Designing a nanobody against an anti-sigma regulatory factor

The target is an anti-sigma regulatory factor (Ser/Thr protein kinase) from Marinobacterium.

Target sequence: MSDLSLSRGAERSLQIANRHSEIPRMSLWLEQALSDMGVPSAVRFKFDLSANEAVTNIIDYAFSDERGHQIDLQLTLAGGELSLEIIDDGRAFNPLEFEAEPIPVRLEDATPGGLGVKLIRHYMDRCDYRRKDDVNHLVLVCGL

Starting nanobody, numbered sequentially rather than by an antibody scheme: EVQLVESGGGLVQAGGSLRLSCVASGITIGSDVLAWYRQPPGNERDWVATIFGTKTYYADSVKGRFTVSRDNAKNTLYLQMNSLEPEDTATYYCWDIDAEIWGQGTLVTVSS

Predicted complex (target, then binder):
Amino acid sequence: MSDLSLSRGAERSLQIANRHSEIPRMSLWLEQALSDMGVPSAVRFKFDLSANEAVTNIIDYAFSDERGHQIDLQLTLAGGELSLEIIDDGRAFNPLEFEAEPIPVRLEDATPGGLGVKLIRHYMDRCDYRRKDDVNHLVLVCGL
Amino acid sequence: EVQLVESGGGLVQAGGSLRLSCVASGITIGSDVLAWYRQPPGNERDWVATIFGTKTYYADSVKGRFTVSRDNAKNTLYLQMNSLEPEDTATYYCWDIDAEIWGQGTLVTVSS
């Protein structure tokens, strides 16, 4: 591993518990890591919003218990391409197959949820999911 | 049919404040990702702010001075602009990512 982590580094990682209370910690980490990599604010918000939606879905749907599961995040900048890999040991769950419901017609039905995949696909240039060795891997990619 | 209409622009002196509104019709914006963009004269359209649920995001150039908010009962997106500078002069547009539509814009001119 190179000792260049104090400059504009190419990799950052974080591990969080599978609880909603960890999402603010993820957002703070992501903002700092992307800022350190020189990523403009217009791109930084896209990743935070997409990561928040993806991780919320993983927490809500990939685990059937409250046991100490972990979600690993790895951020990489290489060749002008920014990628975030989100790794969990939950049951097989692809957040990219979770489609949002149509926009509600009535205001009393204007509840949150169901928009995460559409939002992720809108902001990211590429989204990939694979299940390997009982581990879910979601990769979100955006060019600079 | 589906429309976003901005209003509240105008001429204001540096240091002043304005509140922009974007009223949606034909859709319910309550759960949508909504954004403000601005286009300075002779320049490209720049991102200003985004709101989704309780999450808000701001361009570095406006952080601390601008506040985006939403009133779901009025189906309206707001941009409160404080401590305005001449560099904030632009046509301001709202955008709804879910409906993939832009408003028509409202001109803000900040004089020295």

All structures and binding effects described here are computed predictions, not measurements.

We begin with S31K+F52E. The binder's S31, in CDR1, grazes target L115, while F52, in CDR2, rests against target L49, E53, L115 and L119. When modeled, this pair appears to impair binding severely. No reliable pose emerges, but a likely cause is that glutamate puts a negative charge among the target's leucines and beside its E53. The starting sequence remains the working design.

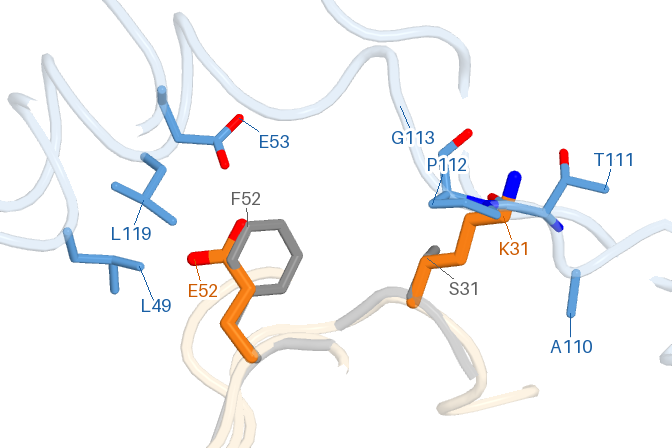
F52E+S31K laid onto the earlier pose near target L49, E53 and L119, with old side chains gray, new ones orange and target residues blue. Only one of the repeated predictions is pictured each time, with dashes for its possible hydrogen bonds; only those that persist from model to model count as bonds in the text.

The next step is T28V+A99F. T28 in CDR1 brushes target V105, and A99 in CDR3 has no lasting target contact. As a result of these replacements, predicted affinity increases. Neither new residue steadily touches the target, so contacts do not explain the gain. Both enter the working design.

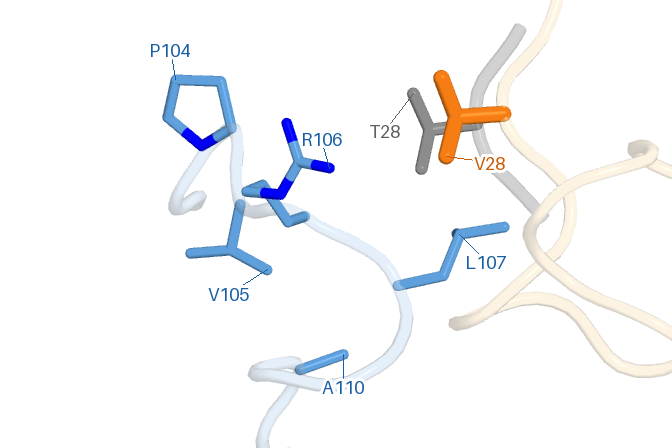
T28V near target P104, V105 and R106.

D32T+Y57G changes D32, a CDR1 residue just reaching target L115, and Y57, a CDR2 residue that lies against target F45, D48 and L49 and hydrogen-bonds to that aspartate. Assuming the binder acquires both, the complex is expected to be far less stable. It has no dependable pose, plausibly because glycine supplies neither the ring nor the hydroxyl. The pair is dropped.

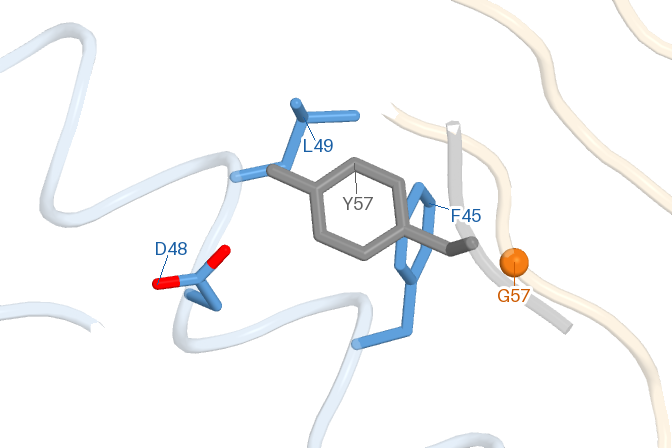
Y57G beside target F45, D48 and L49.

Now consider K55L+D98E. K55 in CDR2 leans on target N52; D98 in CDR3 touches target L115 and makes a backbone hydrogen bond and a salt bridge to target K118. When the pair is applied, modeled binding strengthens. L55 still meets target N52, while E98 gives up those bonds and lies against target I103, P104 and L115. The binder's V33 also reaches target L115. Glutamate's extra length may help, or leucine may suit a spot where lysine had no salt bridge. Both are carried forward.

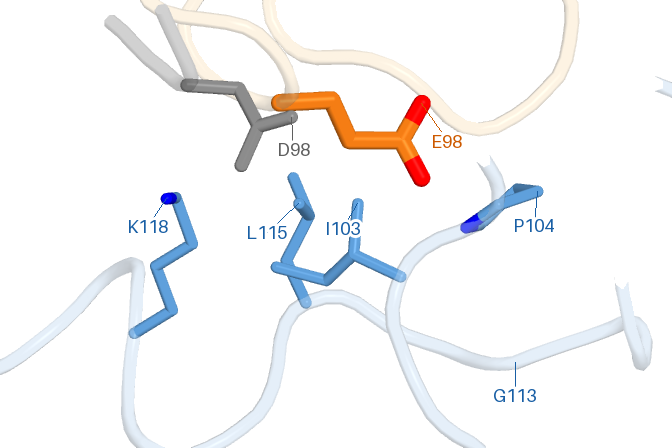
D98E among target I103, P104, L115 and K118.

F52W+A59F+W95S alters three sites. F52 sits on target L49, L115 and L119, A59 in CDR2 skims target S41, and W95 in CDR3 rests on target H122. The combination seems to diminish predicted affinity sharply. W52 trades target L115 for E53, F59 stays marginal, and S95 loses the histidine. The binder's V33 and I97 also let go of target L115. Removing one aromatic side chain and enlarging another probably disturbs the fit. None is kept.

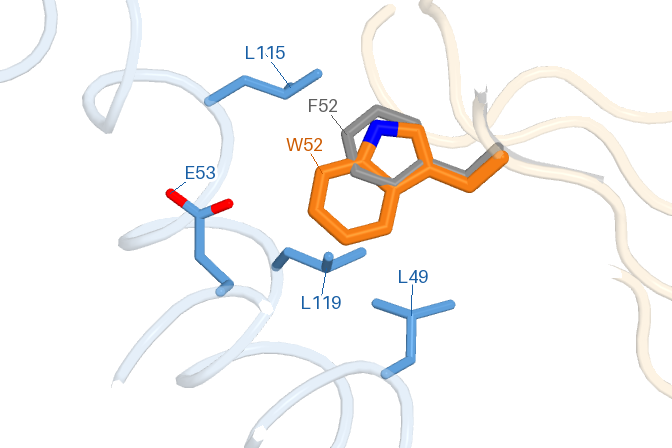
F52W against target L49, E53, L115 and L119.

S31R+Y57R replaces the serine at the edge of target L115 and the tyrosine on target F45, D48 and L49. If these replacements were made, predicted binding would be badly compromised. No pose can be trusted here, though flexible, charged arginine is probably a poor substitute for a ring on a largely nonpolar patch. The working design stands.

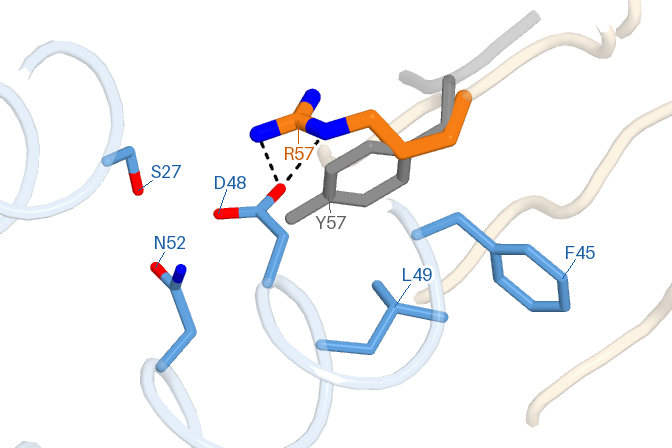
Y57R near target F45, D48, L49 and N52.

Y57H+F99Y puts a smaller ring on that same patch and adds a hydroxyl to F99, which has no steady partner. In the model, this appears to impair binding. H57 keeps the tyrosine's contacts, including the hydrogen bond to target D48, and Y99 remains unengaged. Target L49 gains the binder's L55 but loses its V33. The more polar histidine may cover the patch less well, although Y99 could also contribute. Neither is retained.

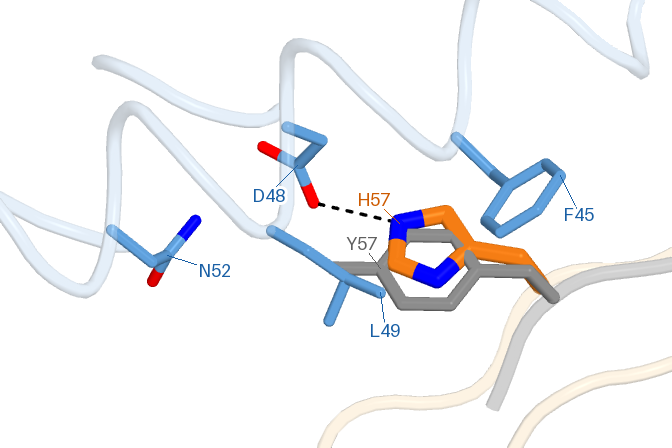
Y57H beside target F45, D48, L49 and N52.

I97N+E98V changes neighbors in CDR3. I97 nestles among target L115, L119, H122 and Y123, and E98 touches target I103, P104 and L115. As a result of this step, computed affinity decreases. N97 hydrogen-bonds to target H122 but loses the isoleucine's packing, and V98 reaches only target L115. The binder's V33 and W95 lose contacts too. The new bond probably cannot repay the lost nonpolar burial, and the pair is set aside.

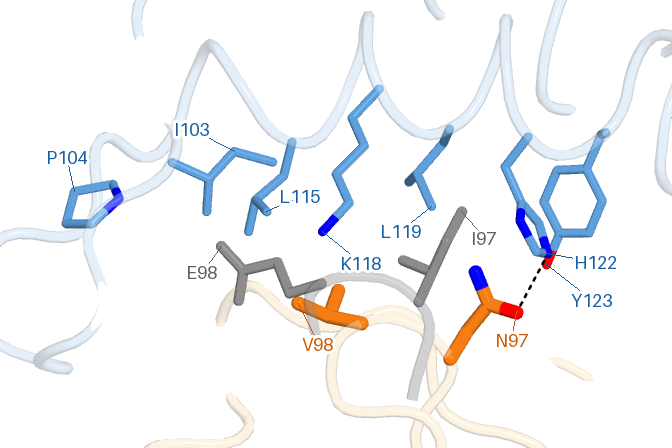
I97N+E98V among target I103, P104, L115, L119, H122 and Y123.

Y57F+W95Q removes the hydroxyl from the tyrosine bonded to target D48 and replaces the tryptophan on target H122. With both in place, the complex is predicted to be much less stable. F57 preserves the packing without the hydrogen bond, Q95 leaves the histidine, and the binder's D60 comes near the like-charged target E31. Any of these could matter, and this step cannot separate them. The working design is unchanged.

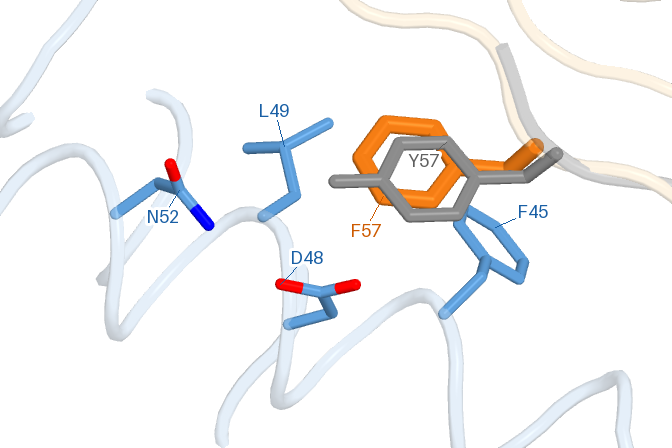
Y57F against target F45, D48 and L49.

In I97K+F99L, the old isoleucine contacts target L115, L119, H122 and Y123, while the phenylalanine holds no target residue. When these are applied, binding is expected to weaken greatly. K97 retains only target L119 and H122, L99 finds no partner, and the binder's V33 and W95 again lose contacts. As with asparagine, a polar side chain seems ill suited to position 97. Both are discarded.

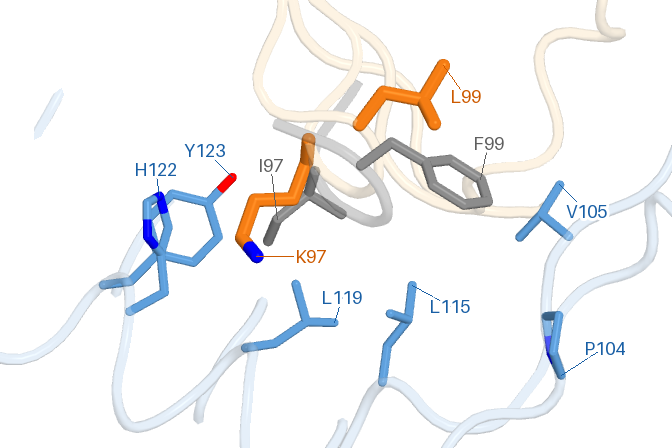
I97K+F99L near target L115, L119, H122 and Y123.

Y57R+E98W revisits the tyrosine on target F45, D48 and L49 and the glutamate on target I103, P104 and L115. The pair seems to diminish modeled affinity steeply. R57 forms a salt bridge with target D48 but lacks the ring's packing. W98 meets target I103, L115 and K118, its backbone bonding to the lysine, while the binder's V33 and L55 lose contacts. Charge pairing apparently does not make up for the lost packing, and neither replacement stays.

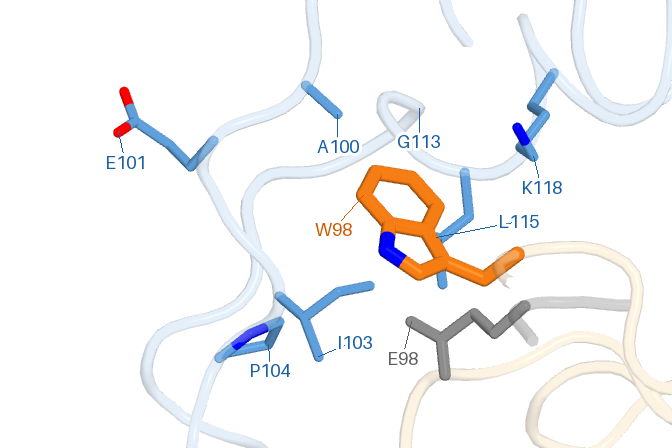
E98W among target I103, L115 and K118.

Next comes G30S+V33L+T56I. V33 in CDR1 touches target L49 and L115, whereas G30 in CDR1 and T56 in CDR2 have no consistent contacts. If all three were made, predicted binding would improve. L33 spans target L49 and L119, while S30 and I56 remain unengaged. The binder's Y57 adds a hydrogen bond to the backbone of target L49, and its I97 gains a backbone bond to target K118 while leaving Y123. The longer leucine may seat the binder better, though its effect is not isolated. All three join the working design.

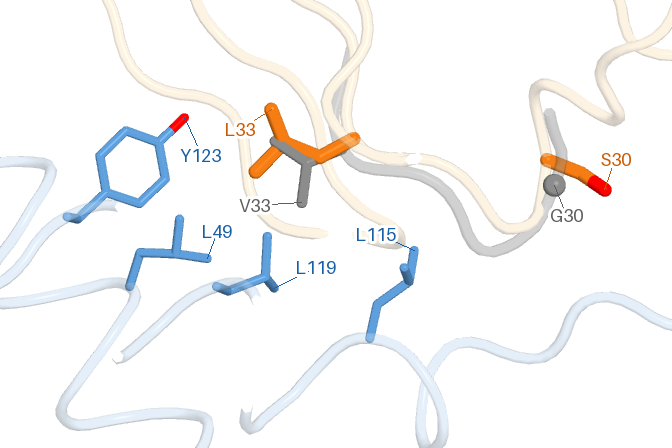
V33L+G30S with target L49, L115, L119 and Y123.

V28D+F99H changes two hydrophobic residues, neither in steady contact with the target. As modeled, it appears to impair binding severely. No credible pose results, so contacts offer no explanation. These positions might support the shape of the binder's loops, but that is conjecture. The working design keeps V28 and F99.

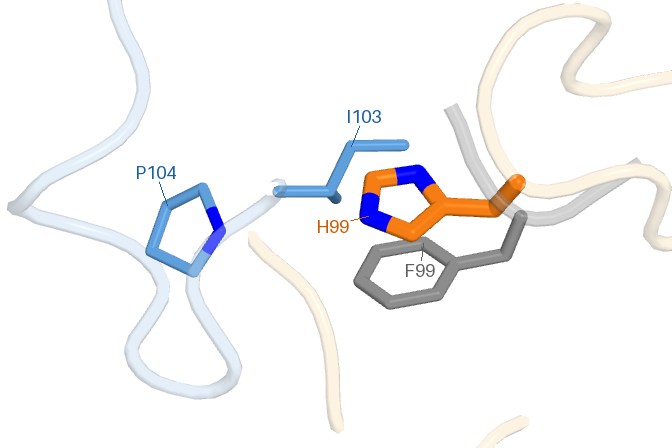
F99H laid onto the earlier pose near target I103 and P104.

For E98L+F99N, note that E98 now touches target L115 and bonds through its backbone to target K118, while F99 still has no regular partner. As a result of the pair, predicted affinity falls sharply. L98 lies against both target residues, but the backbone bonds from binder positions 97 and 98 disappear, as does W95's contact with target H122. N99 makes no lasting contact. CDR3 may be seated less well, and the pair is dropped.

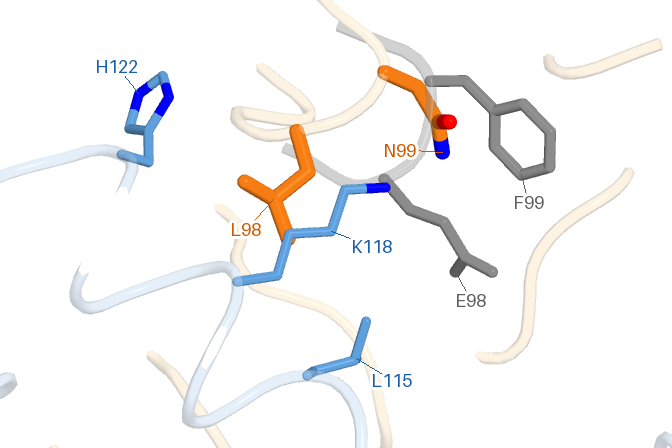
E98L+F99N near target L115, K118 and H122, with the old binder laid onto the new pose.

L55W+E98W enlarges the residue on target N52 and the one engaging target L115 and K118. Assuming the binder acquires both, the modeled complex will be less stable. W55 keeps the same partner, and W98 touches target V105, L115 and K118, but both backbone bonds to that lysine are again lost. Added bulk probably fails to compensate for them. Neither is adopted.

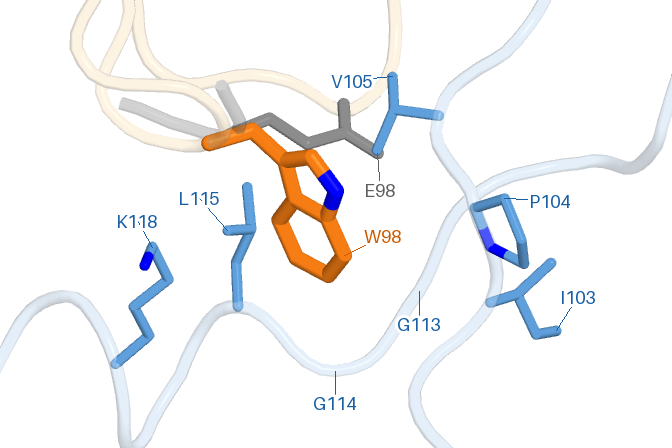
E98W beside target V105, L115 and K118.

In L33I+Y57F+Y58M, L33 starts on target L49 and L119, Y57 rests on target F45 and hydrogen-bonds to D48 and the L49 backbone, and Y58 in CDR2 grazes target S41. When this set is applied, computed binding weakens greatly. There is no reliable pose to inspect. Phenylalanine cannot make the hydroxyl's bonds, a plausible cause, though the other replacements may share responsibility. The working design stays as it is.

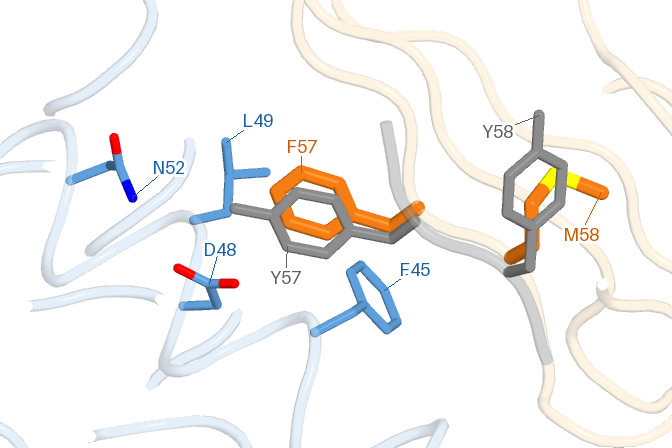
Y57F+Y58M near target F45, D48, L49 and N52.

The best design overall carries T28V+G30S+V33L+K55L+T56I+D98E+A99F. Its interface is modeled with confidence, and its predicted binding is far better than that of the start.

Final sequence: EVQLVESGGGLVQAGGSLRLSCVASGIVISSDLLAWYRQPPGNERDWVATIFGTLIYYADSVKGRFTVSRDNAKNTLYLQMNSLEPEDTATYYCWDIEFEIWGQGTLVTVSS

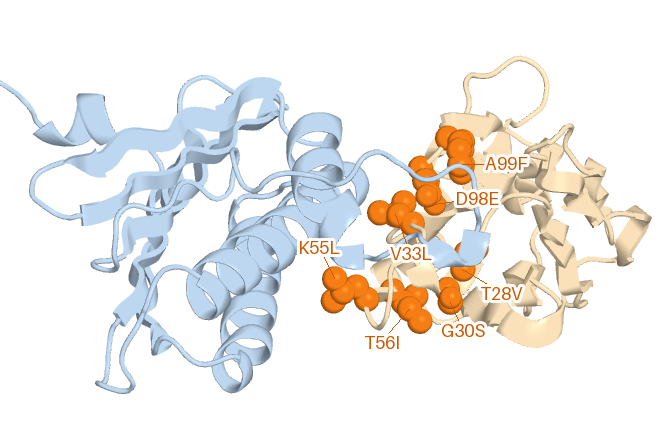
The whole final complex, with the target pale blue, the binder pale orange and side chains that differ from the start as orange spheres.

For this target, the predictions favor nonpolar cover of its helical surface, secured by hydrogen bonds. Binder position 57 suits tyrosine, with a ring for target F45 and L49 and a hydroxyl for D48. The binder's L33 and F52 cover target L49 and L119, its aliphatic I97 meets target L119 and H122, and its aromatic W95 also rests on that histidine. The binder's L55 lies on target N52, and its I97 and E98 offer backbone bonds to target K118.

Among binder residues never varied, W47 and T50 cover target F45, while D60, K63 and E100 form salt bridges with target R44, E31 and K118, respectively. Hydrophobic V28 and F99 accompany the binder's better predictions without steady contacts.

Because replacements always come in groups, advice on single positions is an inference. The predictions favor keeping the binder's Y57, F52 and W95, and avoiding polar or charged side chains at 97, hydrophobic substitutes for E98, and polar ones at 28 and 99.